The target is an ester cyclase from Pseudonocardia.

Target sequence: MAGEPRAYRPDRLLVRTGGGQVDGKAMARARMDTWNSRDRDGYAALYTDDSQVSAPGFTGKGRQGALDLLSVYVTAFPDFRIVPRTVMGDASAGVEECVFEGTHTGPLRSADGPEAAPTGRQVSIGFAGIHSVRSGKILSSRYYFDQLDLLTQLGVLPT

Starting minibinder sequence: MRGFSEEELREIKRKSVASTYEASKLALELFQEIVRRNLPNASPEERREYERALEQLRQQYEAAREAYEEFMREEE

Structure prediction before any mutation:
């Protein structure tokens, strides 16, 4: 009666990029995995020089714009983790619903506001990411979260 | 912190409520469309994940809309 293998594994699909049949779900997965592993080269490779990247308090263009966004968050929260809740996609789009967790131990910059000096506070912020994809590249990434909630958790706004 | 003027705080709040409202609506709509396209082939586990994500995004959208409407009432 032996032989009942452990057939089911949680999906531990390694995302492969390189053209062909890579869809937006795989691209969104690669985006979060490269952030969690601090793989700057792998992350930049997901984008083109014409890609658009935006988040609350940030806009950037191309692979450098993508790297600049990563730099903002790795600087402010060097220990950050992105915890995926849901990842979906099709041939032209990838979407992710995640939680960003980290400790604010470095300066946090914003395009239109003052830099927040490190507070030492831990944050847990839900966010959504929406990616337009084509031919194994992300053409745009747009991130959405409640910026006021982030600042409130950091203790830099009156409650 | 004591670094924000009253005008800076209002500007931060305006940007936050407006962008969060619009973004939450777009995110919900995009997730709904992708779920609709993928649901016929979804495993029971994937279905639960989709339903959980949609419910969370719906709640975020409703909260963002309420915050936006409250801010707009205060503005004029």
């Amino acid at each position: 009666m032996a032989g009942e293998p452990r057939a089911y594994r949680p999906d531990r699909l390694l995302v492969r990029t390189g053209g062909g049949q890579v869809d937006g779900k795989a691209m969104a997965r690669a985006r979060m995995d490269t952030w969690n592993s601090r793989d700057r080269d792998g992350y930049a490779a997901l984008y083109t020089d014409d890609s658009q990247v935006s988040a609350p308090g940030f806009t950037g263009k191309g692979r450098q714009g993508a790297l600049d966004l990563l730099s903002v968050y790795v600087t402010a929260f060097p220990d950050f983790r992105i915890v995926p809740r849901t990842v979906m996609g099709d041939a032209s789009a990838g979407v992710e619903e995640c939680v960003f967790e980290g400790t604010h131990t470095g300066p946090l910059r914003s395009a239109d506001g003052p830099e927040a000096a490190p507070t030492g506070r831990q944050v847990s912020i839900g966010f959504a990411g929406i990616h337009s994809v084509r031919s194994g590249k992300i053409l745009s990434s747009r991130y959405y979260f409640d910026q006021l909630d982030l600042l409130t958790q950091l203790g830099v706004l009156p409650t | 912190m004591r670094g924000f003027s009253e005008e800076e705080l209002r500007e931060i709040k305006r940007k936050s409520v407006a962008s969060t409202y619009e973004a939450s609506k777009l995110a919900l709509e995009l997730f709904q469309e992708i779920v609709r396209r993928n649901l016929p082939n979804a495993s029971p586990e994937e279905r639960r994940e989709y339903e959980r994500a949609l419910e969370q995004l719906r709640q975020q959208y409703e909260a963002a809309r309420e915050a936006y409407e409250e801010f707009m009432r205060e503005e004029e």

All structures and outcomes described here are computed predictions, and none has been measured experimentally.

The first design changes the binder's first helix, with isoleucine in place of Leu9, which contacts the target's Leu157, and methionine in place of Ile34, which lies against the target's Met88, Gly89 and Val95. The modelled interface improves, and this becomes the baseline. Ile9 meets the target's Pro158 instead, while Met34 extends its contacts to Ala93. Flexible methionine may suit this nonpolar strand surface, although either substitution could be responsible.

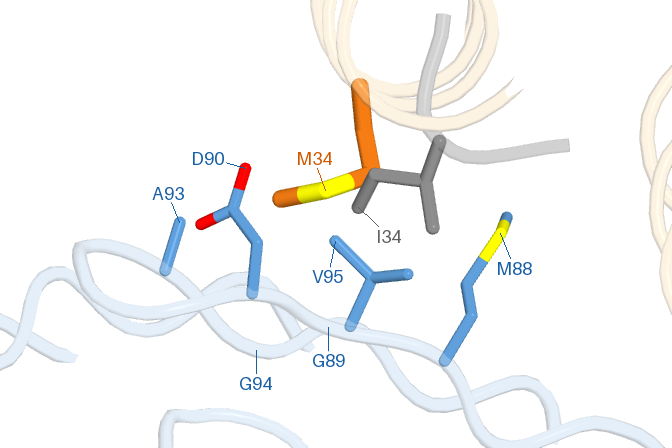
Methionine in place of Ile34 beside target Met88, Gly89, Ala93 and Val95, with the old side chain gray, the new one orange and target residues blue. Only one of the repeated predictions is pictured each time, with dashes for its possible hydrogen bonds; a bond that most other predictions lack is treated as absent in the text.

The next design has histidine in place of Glu49, a second-helix residue that grazes the target's Arg85 and Thr86. This is predicted to be deleterious and is discarded. His49 forms hydrogen bonds to the target's Thr86 and the backbone of Arg85, so the contacts do not explain the loss. Removing a negative charge near that arginine may contribute.

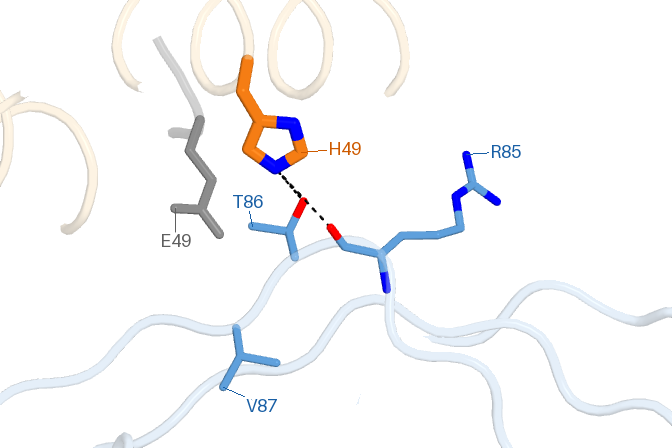
Histidine in place of Glu49, near target Arg85, Thr86 and Val87.

In the first helix, tyrosine is tried in place of Lys13, which touches the target's Leu157 and hydrogen-bonds to the Pro158 backbone, along with glutamine in place of Asn38, which hydrogen-bonds to the target's Asp90. The pair is predicted to be neutral, and the baseline stands. Tyr13 rests on the target's Leu148 and Gln38 bonds to its Gly89 backbone, apparently an even exchange.

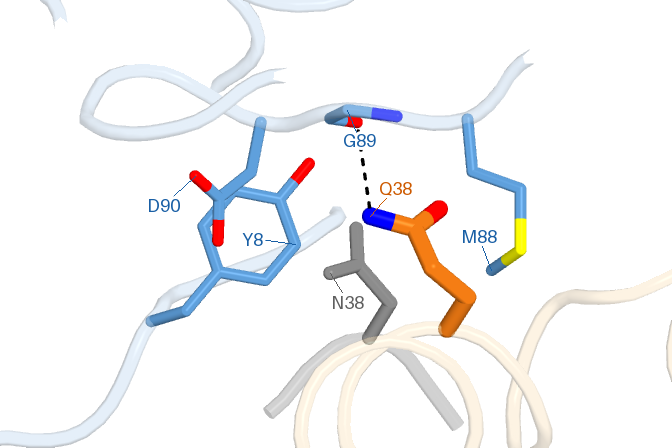
Glutamine in place of Asn38, near target Met88, Gly89 and Asp90.

Another design combines lysine in place of Glu49, beside the target's Arg85 and Thr86, with leucine in place of Phe31, a first-helix residue covering the target's Met88, Val95, Ala128 and Ile130. It comes out behind in the prediction and is dropped. The binder cannot be placed reliably, so its new contacts are unknown. Loss of the ring and charge repulsion from Arg85 are both plausible causes.

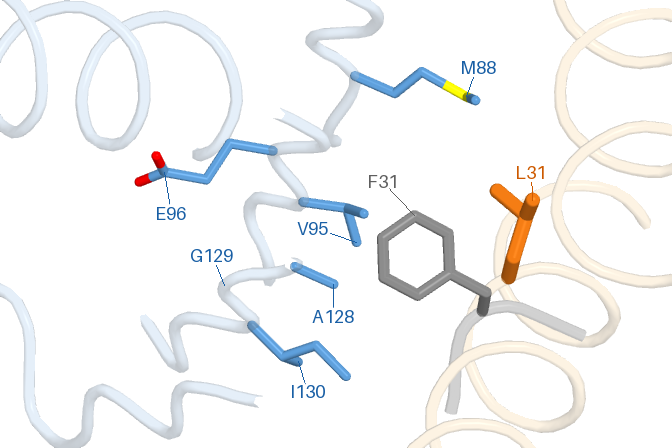
Leucine in place of Phe31, with target Met88, Val95, Ala128 and Ile130.

The following design has threonine in place of Ser16 and methionine in place of Arg37 in the first helix, and asparagine in place of Gln56 in the second. The original residues respectively touch the target's Leu148, hydrogen-bond to Ser92 and brush Glu97. Predicted binding is essentially unchanged, so none is kept. Thr16 adds contact with the target's Gln147 and Asn56 hydrogen-bonds to Glu97, while Met37 only skims Asp90. These gains and losses may cancel.

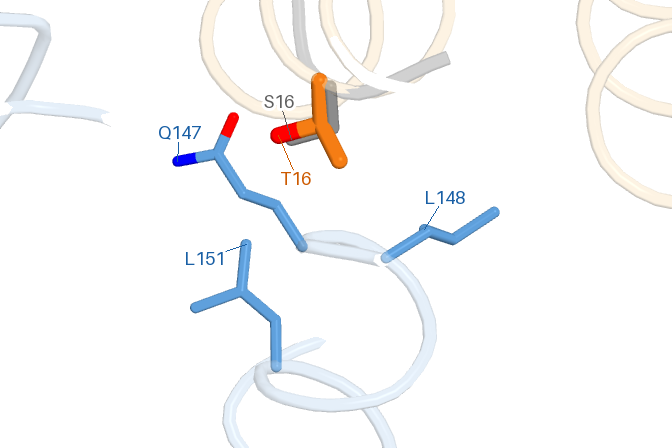
Threonine in place of Ser16, near target Gln147, Leu148 and Leu151.

Glutamine in place of Ile9, which contacts the target's Pro158, is paired with tyrosine in place of Leu57, a second-helix residue scarcely reaching the target's Ala128. The prediction is about level with the baseline, which is retained. Tyr57 lies against the target's Glu97 and Ala128 and hydrogen-bonds to the latter's backbone, perhaps offsetting the looser contact of polar Gln9.

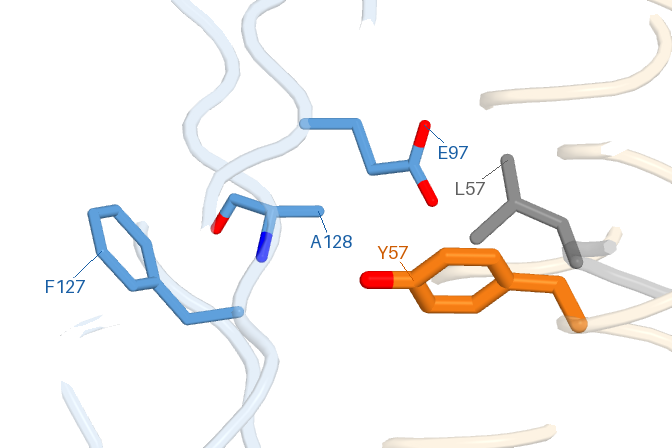
Tyrosine in place of Leu57, with target Glu97, Phe127 and Ala128.

Next come glycine in place of Met1, which has no stable target contact in the baseline, and threonine in place of Leu30, which touches the target's Ile130 from the first helix. Together they are expected to enhance affinity, and both are carried forward. Gly1 remains free and Thr30 still meets Ile130. Elsewhere, the binder's Glu49 gains a backbone hydrogen bond with the target's Thr86, while binder Ser19 loses its bond to target Gln147. The contacts offer no clear explanation.

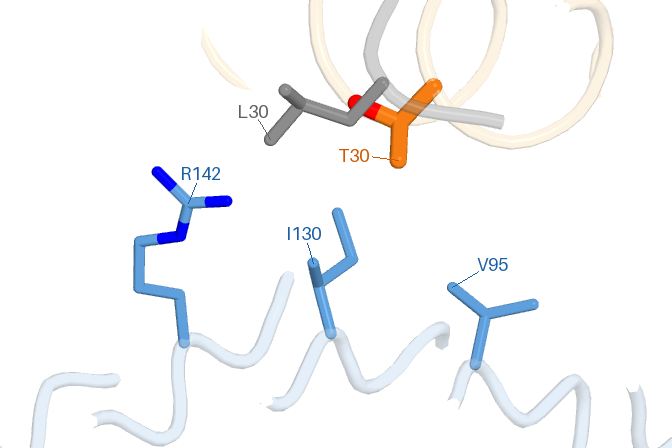
Threonine in place of Leu30, near target Val95, Ile130 and Arg142.

A further design carries histidine in place of Thr20 and leucine in place of Phe31 in the first helix, and asparagine in place of Gln60 in the second. On the target, these positions respectively touch Asp146, span the strands around Val95 and graze Gly126. The modelled interface deteriorates, and the design is set aside. His20 adds the target's Phe145 and Asn60 brushes Glu97, but Leu31 retains only Val95. The reduced coverage is a likely, though not isolated, cause.

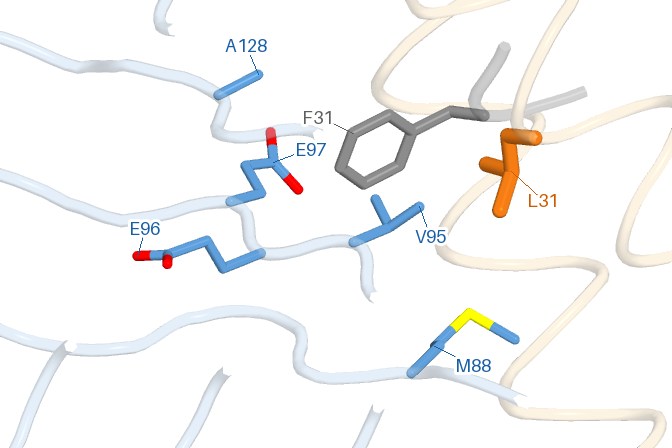
Leucine in place of Phe31, against target Met88, Val95, Glu96, Glu97 and Ala128.

Arginine is then tested alone in place of Gln56, which makes only marginal contact with the target's Glu97. The substitution is predicted to boost binding and joins the baseline. Arg56 forms a salt bridge with Glu97 and lies along the target's Arg85. The charge pairing evidently outweighs any repulsion between the arginines.

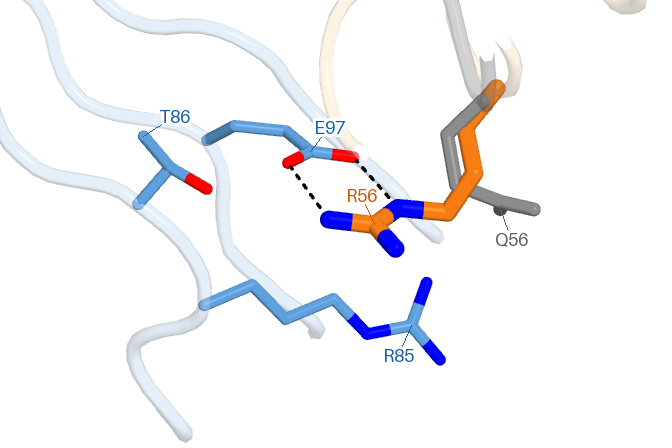
Arginine in place of Gln56, with target Arg85, Thr86 and Glu97.

Valine in place of Ile9, next to the target's Pro158, accompanies asparagine in place of Met34, which covers the target's Met88, Gly89, Asp90, Ala93 and Val95. This is expected to reduce affinity sharply and is rejected. Val9 keeps its contact, whereas Asn34 reaches only Val95. A short polar side chain on this largely nonpolar patch is the more probable cause.

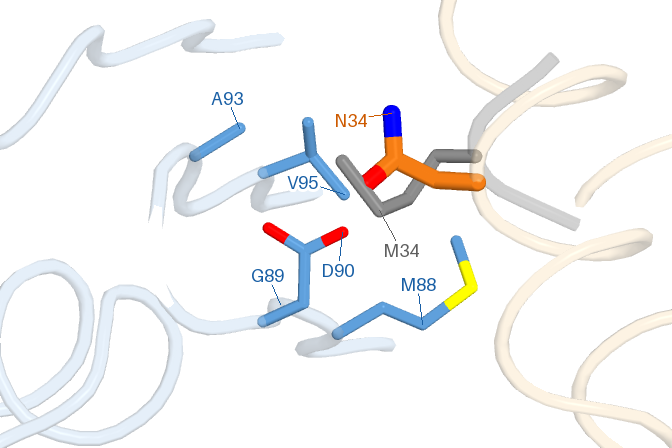
Asparagine in place of Met34, near target Met88, Gly89, Asp90, Ala93 and Val95.

Methionine in place of Arg56 alters the residue that pairs with the target's Glu97 and flanks Arg85. The design falls far behind in the prediction, and arginine stays. Met56 still touches Arg85 but cannot form the salt bridge, suggesting that the charge matters more than length alone.

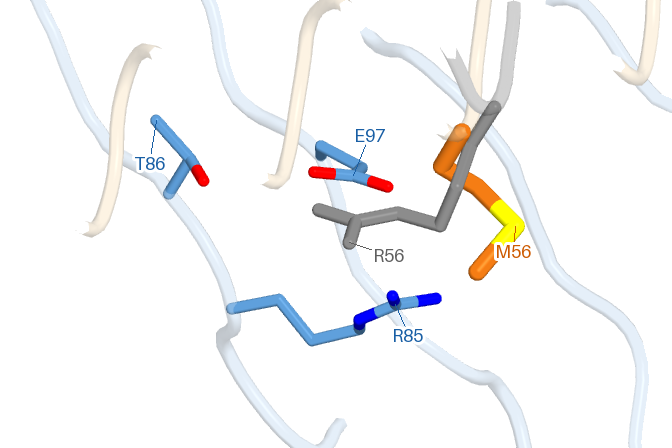
Methionine in place of Arg56, with target Arg85, Thr86 and Glu97.

Leucine is introduced in place of Arg2 and Phe4 in the N-terminal loop, and in place of Ala27 in the first helix. Arg2 has no lasting partner, Phe4 touches the target's Pro114 and Val156, and Ala27 touches its Tyr144. The combination is predicted to be beneficial and becomes the baseline. Leu2 settles on the target's Pro114, Ala116 and Val156, Leu4 keeps only Pro114, and Leu27 spans Ala128, Ile130 and Tyr144. Added nonpolar burial probably helps, though the credit cannot be divided.

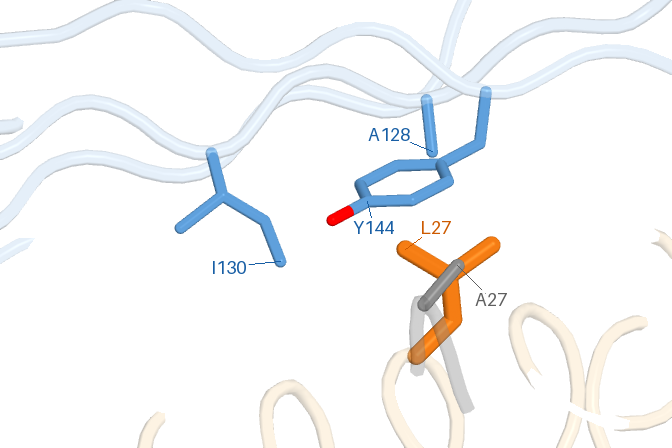
Leucine in place of Ala27, with target Ala128, Ile130 and Tyr144.

One design has glycine in place of Leu26, which rests on the target's Tyr144, leucine in place of Phe31, on the strands around target Val95, and alanine in place of Arg48, a second-helix residue without a consistent partner. It is predicted to diminish binding greatly and is not kept. Gly26 only grazes the target's Ile130, Leu31 holds only Met88, and Ala48 stays unengaged. Lost packing is the likely reason, and glycine may also destabilize the first helix.

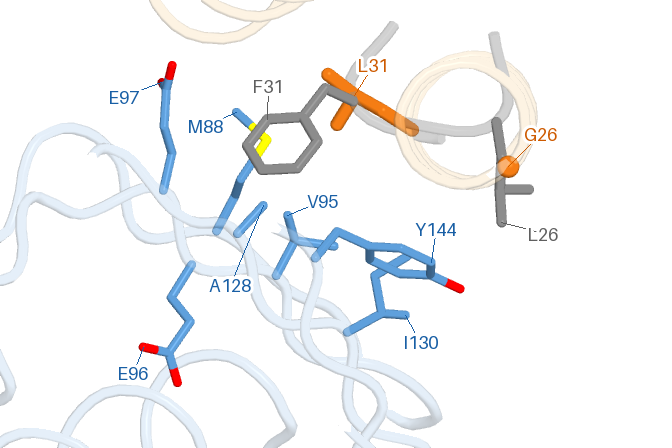
Leucine in place of Phe31 and glycine in place of Leu26, near target Met88, Val95, Ile130 and Tyr144.

Glutamate in place of Phe31 changes only the ring lying across the target's Met88, Val95, Glu96, Glu97 and Ala128. The modelled interface deteriorates severely, so phenylalanine remains. Glu31 touches only Met88, and the binder's Asn38 and Tyr50 also lose contacts. A carboxylate probably suits neither the nonpolar surface nor the neighboring target glutamates.

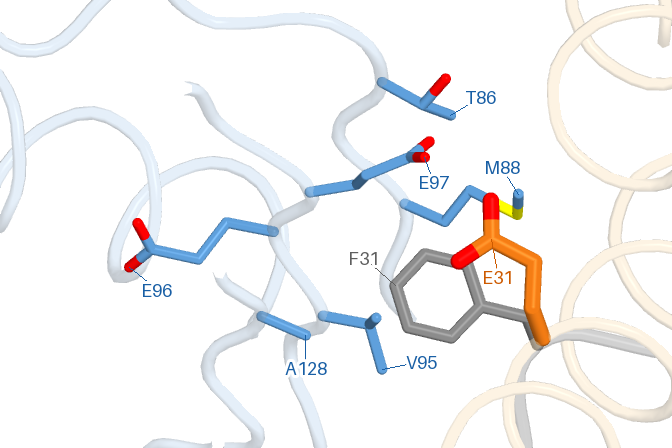
Glutamate in place of Phe31, with target Met88, Val95, Glu96, Glu97 and Ala128.

Along the first helix, a design has isoleucine in place of Leu27, leucine in place of Met34 and glycine in place of Arg37. The original residues respectively contact the target's Ala128, Ile130 and Tyr144, cover Met88, Gly89 and Val95, and form a salt bridge with Asp90. Expected affinity drops steeply, and the baseline holds. Ile27 loses Ile130, Leu34 trades Met88 for Asp90, and Gly37 gives up the salt bridge. Each loss may contribute.

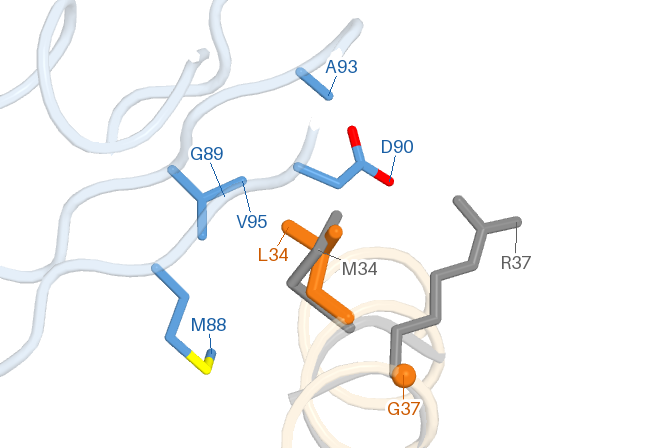
Leucine in place of Met34 and glycine in place of Arg37, near target Met88, Gly89, Asp90 and Val95.

Leucine in place of Ile12, which skims the target's Leu151 from the first helix, is combined with glutamine in place of Ala53, which sits against the target's Thr86 from the second. The pair is predicted to be strongly deleterious and is discarded. Leu12 meets Leu151 more fully, but the binder shifts, Gln53 only brushes the target, and the binder's Leu27 and Phe31 lose contacts. Glutamine may be too bulky for this site.

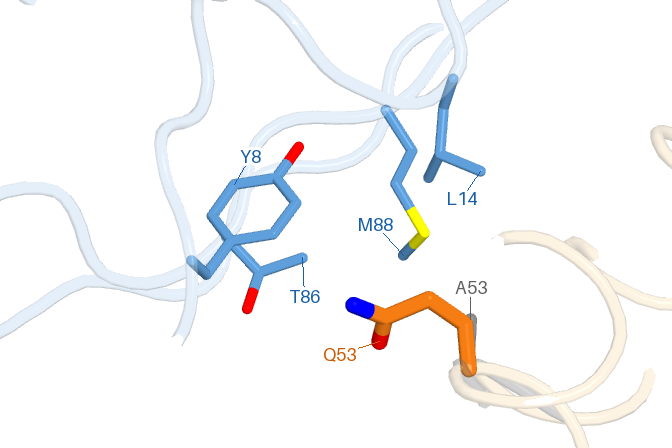
Glutamine in place of Ala53 near target Thr86 and Met88, with the old binder superimposed on the new pose.

The best design overall is the baseline that introduced Leu2, Leu4 and Leu27, and it also carries Gly1, Ile9, Thr30, Met34 and Arg56. It comes out far ahead of the start in the prediction, with a confidently modelled interface.

Final sequence: GLGLSEEEIREIKRKSVASTYEASKLLLETFQEMVRRNLPNASPEERREYERALERLRQQYEAAREAYEEFMREEE

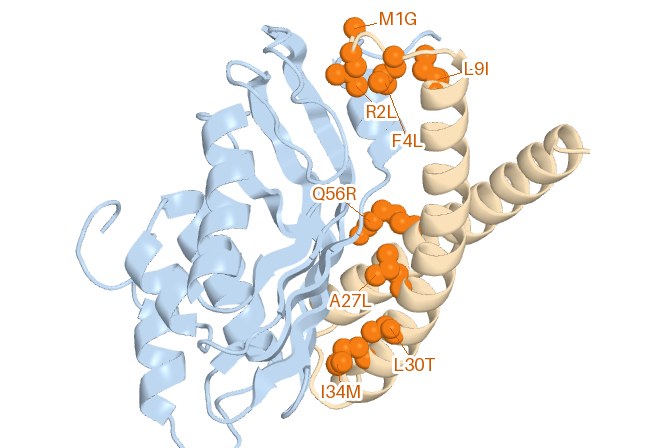
The final complex, with the target pale blue, the binder pale orange and side chains that differ from the start as orange spheres.

The predictions favor broad nonpolar coverage of the target's strands: an aromatic ring at binder position 31 and methionine at 34 over target Met88 and Val95, and leucines at 26 and 27 by target Tyr144. Nonpolar residues at binder positions 2, 4 and 9 cover the target's loops around Pro114 and Val156 to Pro158. Among charges, the clearest preference is arginine at 56, paired with target Glu97, while binder Arg37 pairs with target Asp90 on less certain evidence. The predictions disfavor glutamate at 31, histidine at 49 and methionine at 56. Combined substitutions also caution against leucine at 31, a short polar residue at 34, glycine within the first helix and bulk at 53.